The target is an Hpt domain-containing protein from a Chloroflexota bacterium: MPLDHSALEKYREFMGEDADAFIADLVQTFLTSAPKALEEMKTLLASEKRAEFVRAAHTLKSNSATVGANELRQLCEMMERQGNTVDAAALGTLLAQAVQEYQQAQNDLKALLGK

The starting binder was this nanobody, numbered sequentially rather than by an antibody scheme: DVQLVESGGGLVQAGGSLRVSCAASGRTSDIGGMGWFRQAPGKEREFVAAINLLSGSTYYADSVKGRFTISRDSAKNTVYLQMNSLKPEDTAVYYCAASRSWADLIYSRNPTYFYWGQGTQVTVSS

Folding the sequences together gives this model.
């Protein structure tokens, strides 16, 4: 699924002439932090640290919504809601899907910055 | 799980300068941004300035651009607001805020998701 461009376009109305710089800062912040969060979630799942896994999923959900990465946001919401109740294999499948959706979001966000 | 403590408020004459500080403690590693809001009597709380704790980028409300500077001492988890050329309309309670989402500090104003300090009074006399 492509990015929800309306999430970032709201900032053009809000920021005026600073909008391009602000959007670039949001996108670069996401591109730097999200892969680290996904790797941390892999480690937390492997260590059975479910409360910390759920908190990391919540944070990534919020940051995905900010940049309009709605498929990743939805997967993070599922992991947040299910992280204390489903087995490790099921969470591992959701996390693998989230990594794939991040890669798509990364490509879309890099293309957006190239304009 | 994050506590914010402001300091440095006070009374100052118009044209003067004042520096307020915000010290963060607790679980600060997942904070994406910190900033300042202010609230004058009878008005809504308004954005003043913010700093992205990942990139170091800063953003200011139009009313304070060129007069106020936000900065950070990351070794102490402290954020500063240097306020120069102060005007009576700058009189307000200044609140430190922190958010997991950088954009939320300046766009959506979802205060139930921010960490807030108790505020420090800044009074600018004419």
């Amino acid at each position: 699924m492509p990015l929800d461009h309306s999430a970032l376009e709201k900032y053009r109305e809000f920021m005026g002439e600073d909008a391009d710089a602000f959007i670039a800062d949001l996108v670069q912040t996401f591109l730097t932090s999200a892969p680290k969060a996904l790797e941390e979630m892999k480690t937390l799942l492997a260590s059975e640290k479910r409360a910390e896994f759920v908190r990391a999923a919540h944070t990534l959900k919020s940051n995905s919504a900010t940049v309009g990465a709605n498929e990743l946001r939805q997967l993070c919401e599922m992991m947040e809601r299910q992280g204390n109740t489903v087995d490790a294999a099921a969470l591992g499948t959701l996390l693998a899907q989230a990594v794939q959706e991040y890669q798509q979001a990364q490509n879309d966000l890099k293309a957006l910055l190239g304009k | 799980d994050v506590q914010l403590v402001e300091s440095g408020g006070g009374l100052v004459q118009a044209g003067g300068s004042l520096r307020v500080s915000c010290a963060a403690s607790g679980r600060t590693s997942d904070i994406g941004g910190m900033g300042w809001f202010r609230q004058a009597p009878g008005k809504e709380r308004e954005f003043v300035a913010a700093i992205n704790l990942l990139s170091g980028s800063t953003y200011y409300a139009d009313s304070v651009k060129g007069r106020f500077t936000i900065s950070r001492d990351s070794a102490k988890n402290t954020v500063y607001l240097q306020m120069n050329s102060l005007k009576p309309e700058d009189t307000a309670v200044y609140y430190c805020a922190a958010s997991r989402s950088w954009a939320d500090l300046i766009y959506s104003r979802n205060p139930t998701y921010f960490y807030w300090g108790q505020g420090t009074q800044v009074t600018v006399s004419s």

The site lay across the target's helices. Binder N52, S55 and S57 in CDR2 hydrogen-bonded to target D25, while W102, A103, I106 and Y107 in CDR3 covered a hydrophobic patch formed by target Y11, F14, F22 and L26. Framework K65 paired with target D18, and R27 in CDR1 sat near the like-charged target R55. All structures and binding outcomes here are computational estimates, and none has been measured.

The first trial, S101->V + W102->R in CDR3, was predicted to be strongly deleterious. W102 had rested against target F22 and L26, and S101 had grazed S62, N63 and T66. The variant could not be placed reliably, perhaps because of charge in a hydrophobic patch or crowding by valine.

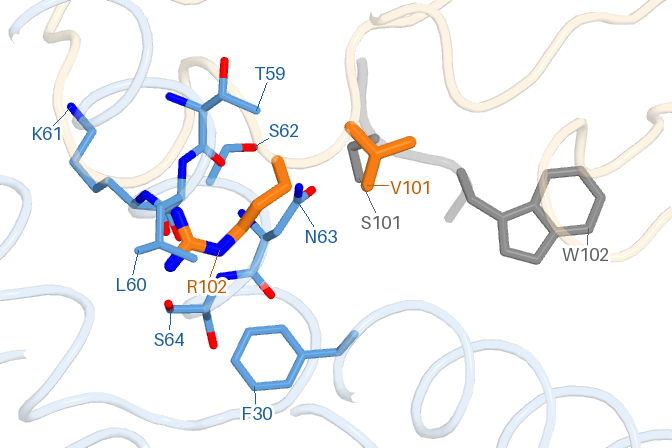
S101->V + W102->R laid onto the earlier pose near target T59, S62 and N63, with old side chains gray, new ones orange and target residues blue. The close-ups each come from a single predicted structure, whose polar contacts are dashed; the description keeps to bonds found in a majority of the models.

S55->N + S57->T came out far behind the start in the prediction. Both CDR2 serines had hydrogen-bonded to target D25. Their replacements were also polar, yet no convincing complex emerged, suggesting that size and geometry mattered here.

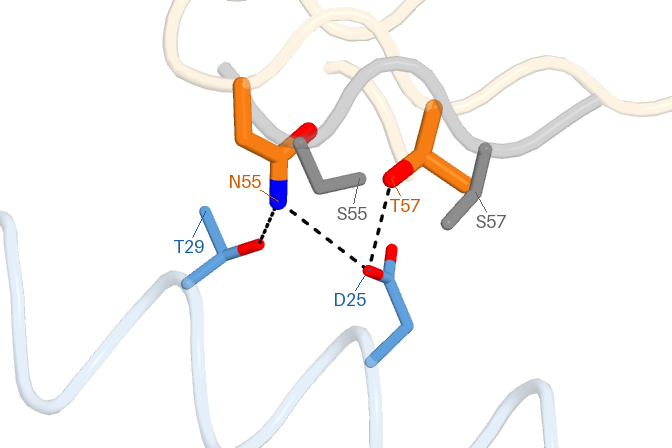
S55->N + S57->T beside target D25 and T29.

S57->L + R100->K was expected to reduce affinity sharply. Leucine cannot supply the serine's hydrogen bond to target D25, whereas the CDR3 swap kept the charge of a loosely engaged residue. That made S57->L the likelier cause, though there was no dependable pose to inspect.

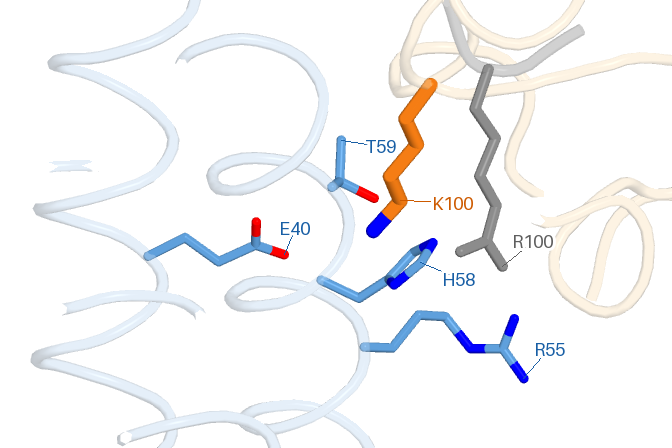
R100->K near target E40, R55, H58 and T59.

S55->A + R100->F was disfavored by the calculation. Binder F100 settled against target H58 and T59, but A55 gave up the hydrogen bond to D25. The new packing may have been too little to repay that loss.

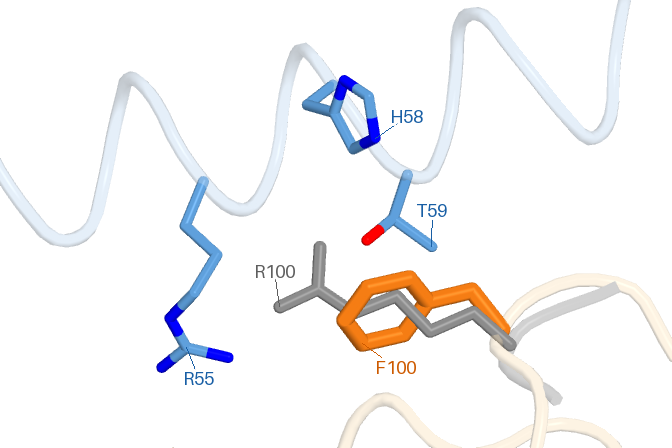
R100->F with target R55, H58 and T59.

For R100->D alone, the predicted effect was positive. The arginine had only brushed the target around R55, whereas aspartate formed a salt bridge with that residue, and binder Y113 and Y115 engaged it too. A negative charge probably suited this neighborhood better than a positive one. This design became the current lead.

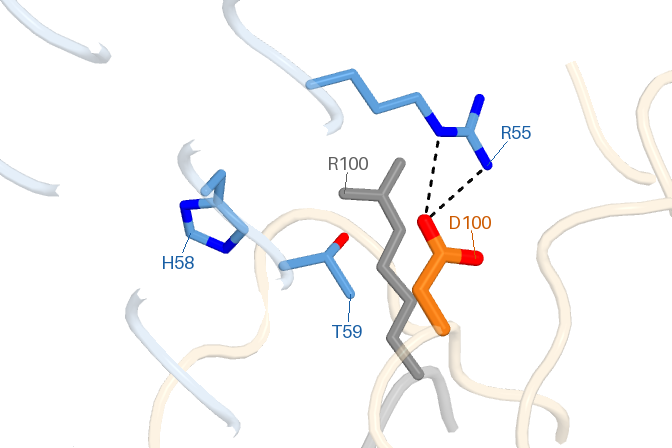
R100->D with target R55, H58 and T59.

Y113->K + Y115->F, at the end of CDR3, was predicted to be neutral and was not kept. Both positions let go of target R55, and the salt bridge from binder D100 disappeared, while W102 and A103 gained packing. Either that packing compensated, or part of the earlier benefit had come simply from removing R100.

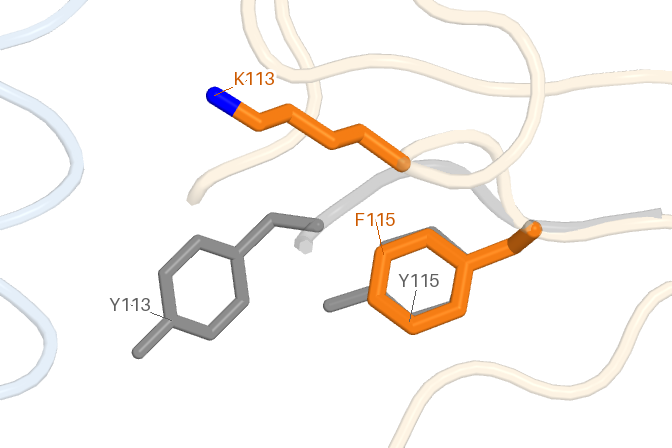
Y113->K + Y115->F, with the old binder laid onto the new pose.

The calculation strongly disfavored N52->R + R109->Y. Binder N52 had hydrogen-bonded to target D25 and T29, and R109 in CDR3 to target Y11. Although the variant removed a like charge near target K10, it had no reliable pose, and either swap could have been responsible.

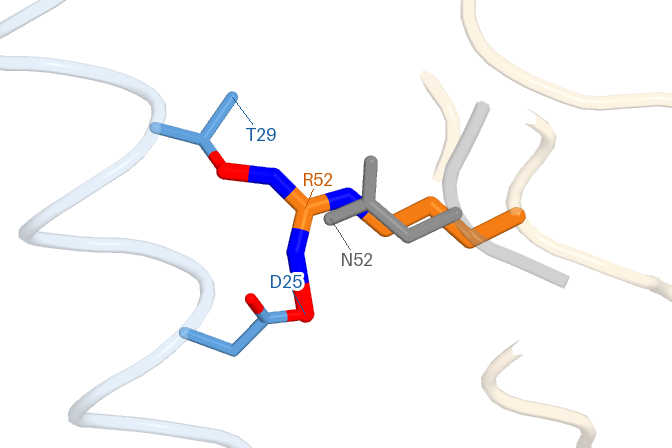
N52->R beside target D25 and T29.

W102->Y came out level in the prediction, leaving the current lead in place. Tyrosine lost the hydrogen bond to target D25 but lay against F22 and L26. An aromatic face seemed more useful here than the tryptophan's particular hydrogen bond.

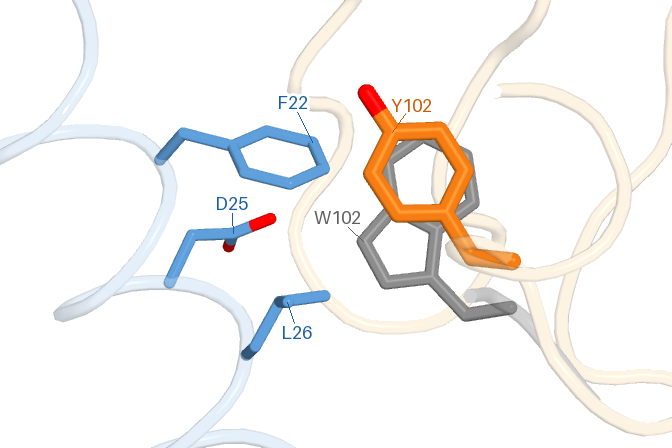
W102->Y among target F22, D25 and L26.

I106->G was expected to reduce affinity. Isoleucine had covered target F14 and F22, while glycine made no lasting contact. The binder shifted, bringing framework F47 onto target F14 and losing the D100 salt bridge. A hydrophobic side chain at 106 probably helped seat the loop.

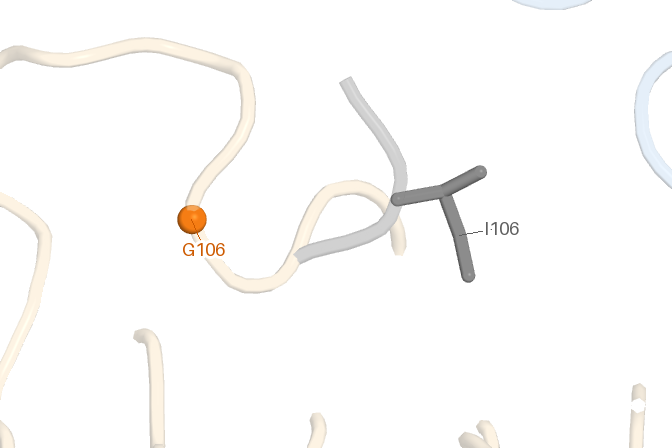
I106->G, with the old binder laid onto the new pose.

The predicted effect of N52->L + Y59->W in CDR2 was strongly negative. Both original residues had hydrogen-bonded to target D25, and Y59 had also leaned on M15 and F22. Lost polar groups or added bulk could explain why no credible complex was found.

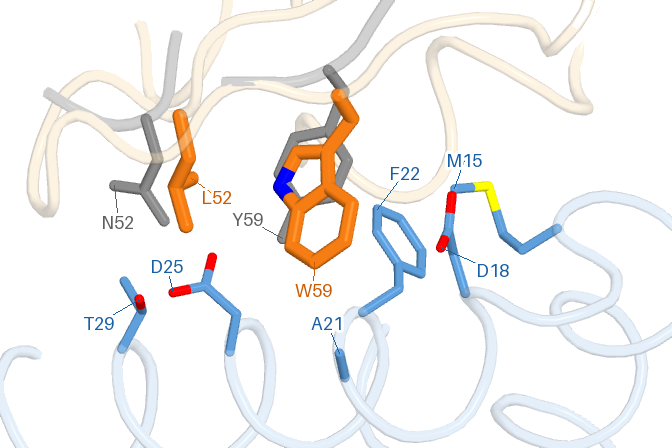
N52->L + Y59->W near target M15, F22, D25 and T29.

S101->L + T112->L in CDR3 fell far behind in the prediction. Binder S101 had hydrogen-bonded to target N63, while T112 had hardly reached H58. The variant's placement was uncertain, but as with valine earlier, a bulkier residue at 101 may not have fitted.

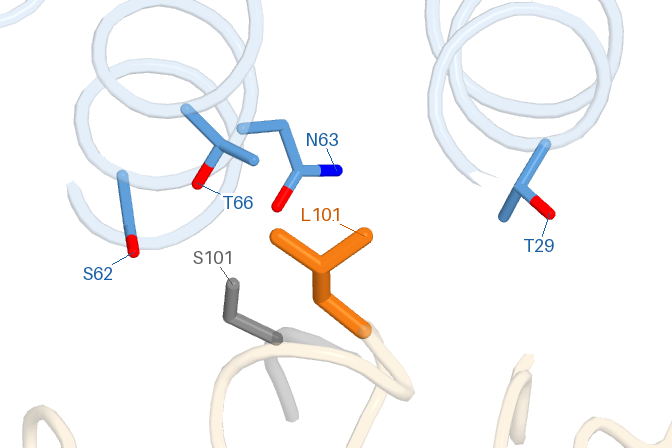
S101->L near target T29, S62, N63 and T66.

Y107->M was expected to leave affinity about the same, and the current lead stood. Methionine kept the contact with target Y11 and added F14, suggesting that this position did not need a ring. Elsewhere, binder R27 gained a salt bridge to target E52, while binder K65 lost its own to D18.

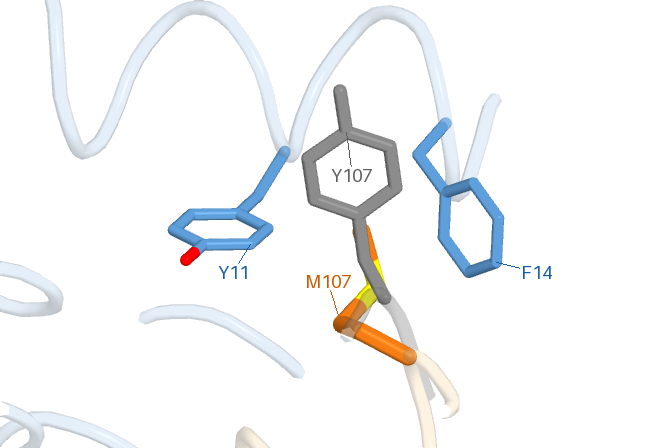
Y107->M against target Y11 and F14.

N52->K was predicted to be highly deleterious. Lysine might seem a natural partner for target D25, but it replaced an amide that bonded to both D25 and T29, and no trustworthy pose remained. This single swap, consistent with the arginine and leucine variants, suggested a need for compact hydrogen-bonding geometry.

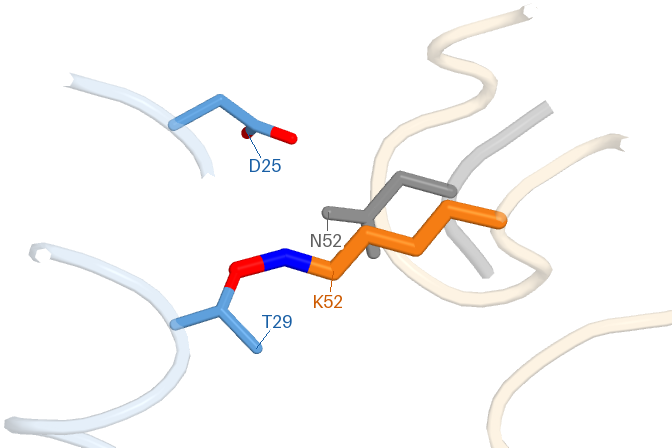
N52->K beside target D25 and T29.

D30->Y + I106->V was expected to enhance affinity greatly. In CDR1, D30 had paired with target R55 but also sat near the negative E40. Tyrosine hydrogen-bonded to E40 and lay across E40, R55, A56 and T59, while binder V106 kept target F22 and released F14. Trading repulsion for broad contact plausibly drove the gain, although neither swap was tested alone. Both entered the current lead.

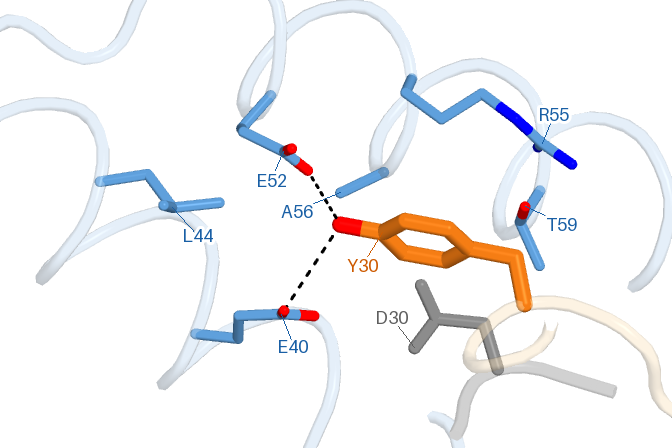
D30->Y among target E40, R55, A56 and T59.

D100->E + W102->I came out behind in the prediction. The longer acid still bonded to target T59 but lost the salt bridge to R55. Isoleucine left target F22 and only skimmed D25 and L26. Each swap preserved charge or hydrophobicity while changing shape, and either could have carried the cost.

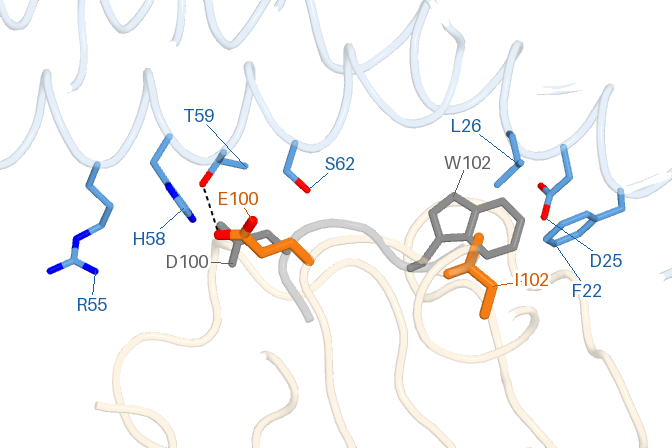
D100->E + W102->I with target F22, D25, L26, R55 and T59.

Y59->I was heavily disfavored by the calculation. Tyrosine had touched target F22 and hydrogen-bonded to D25, whereas isoleucine reached only M15. Binder Y30 and A103 also lost packing, so the tyrosine may have helped position the wider interface.

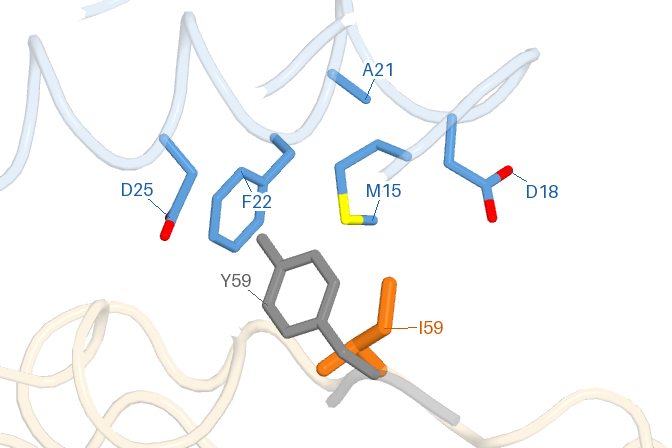
Y59->I near target M15, D18, F22 and D25.

S101->A + Y107->M was predicted to be beneficial, and both swaps were kept. Alanine traded hydrogen bonds with target S62 and N63 for packing on S62, while methionine covered K10, Y11 and F14 as tyrosine had. Binder Y59, A103 and R109 gained packing on target D18, T66 and Y11, respectively. The earlier neutral result for Y107->M hinted that alanine contributed, but it came from a different background.

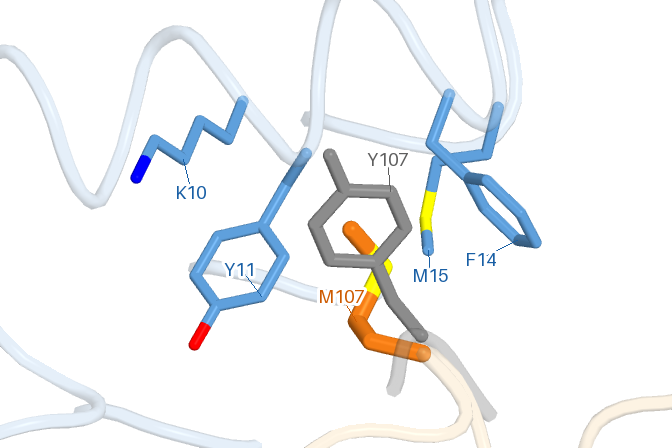
Y107->M with target K10, Y11, F14 and M15.

The best design overall carried D30->Y + R100->D + S101->A + I106->V + Y107->M. It had a confidently modelled interface and came out far ahead of the start in the prediction: DVQLVESGGGLVQAGGSLRVSCAASGRTSYIGGMGWFRQAPGKEREFVAAINLLSGSTYYADSVKGRFTISRDSAKNTVYLQMNSLKPEDTAVYYCAASDAWADLVMSRNPTYFYWGQGTQVTVSS

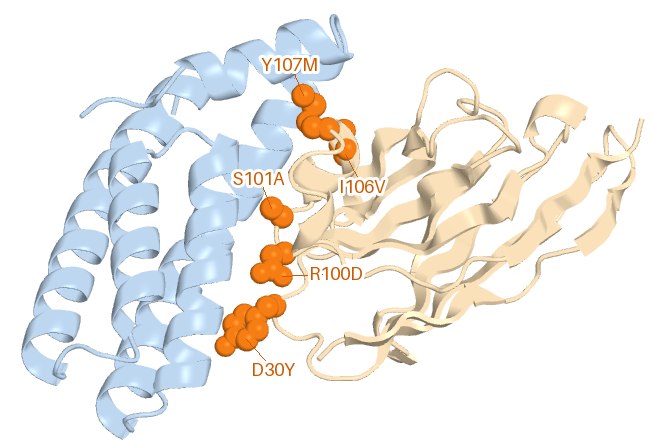
The final complex, with the target pale blue, the binder pale orange and side chains that differ from the start as orange spheres.

Against this target, the predictions favor compact hydrogen-bonding residues facing target D25 and T29, namely binder N52, S55 and S57, with Y59 retained beside them. Over the target's Y11, F14, F22 and L26 patch, they favor an aromatic residue at binder 102, isoleucine or valine at 106, and methionine or tyrosine at 107, alongside the unchanged A103. Around target E40, R55 and T59, the preferred designs carried tyrosine at binder 30 and aspartate at 100, with a small residue at 101 beside target S62.

The predictions argue most directly against lysine at binder 52, isoleucine at 59, arginine at 100 and glycine at 106. Bulk at 101, non-aromatic residues at 102 and replacement of S55 or S57 also look best avoided, although that evidence came only from paired swaps.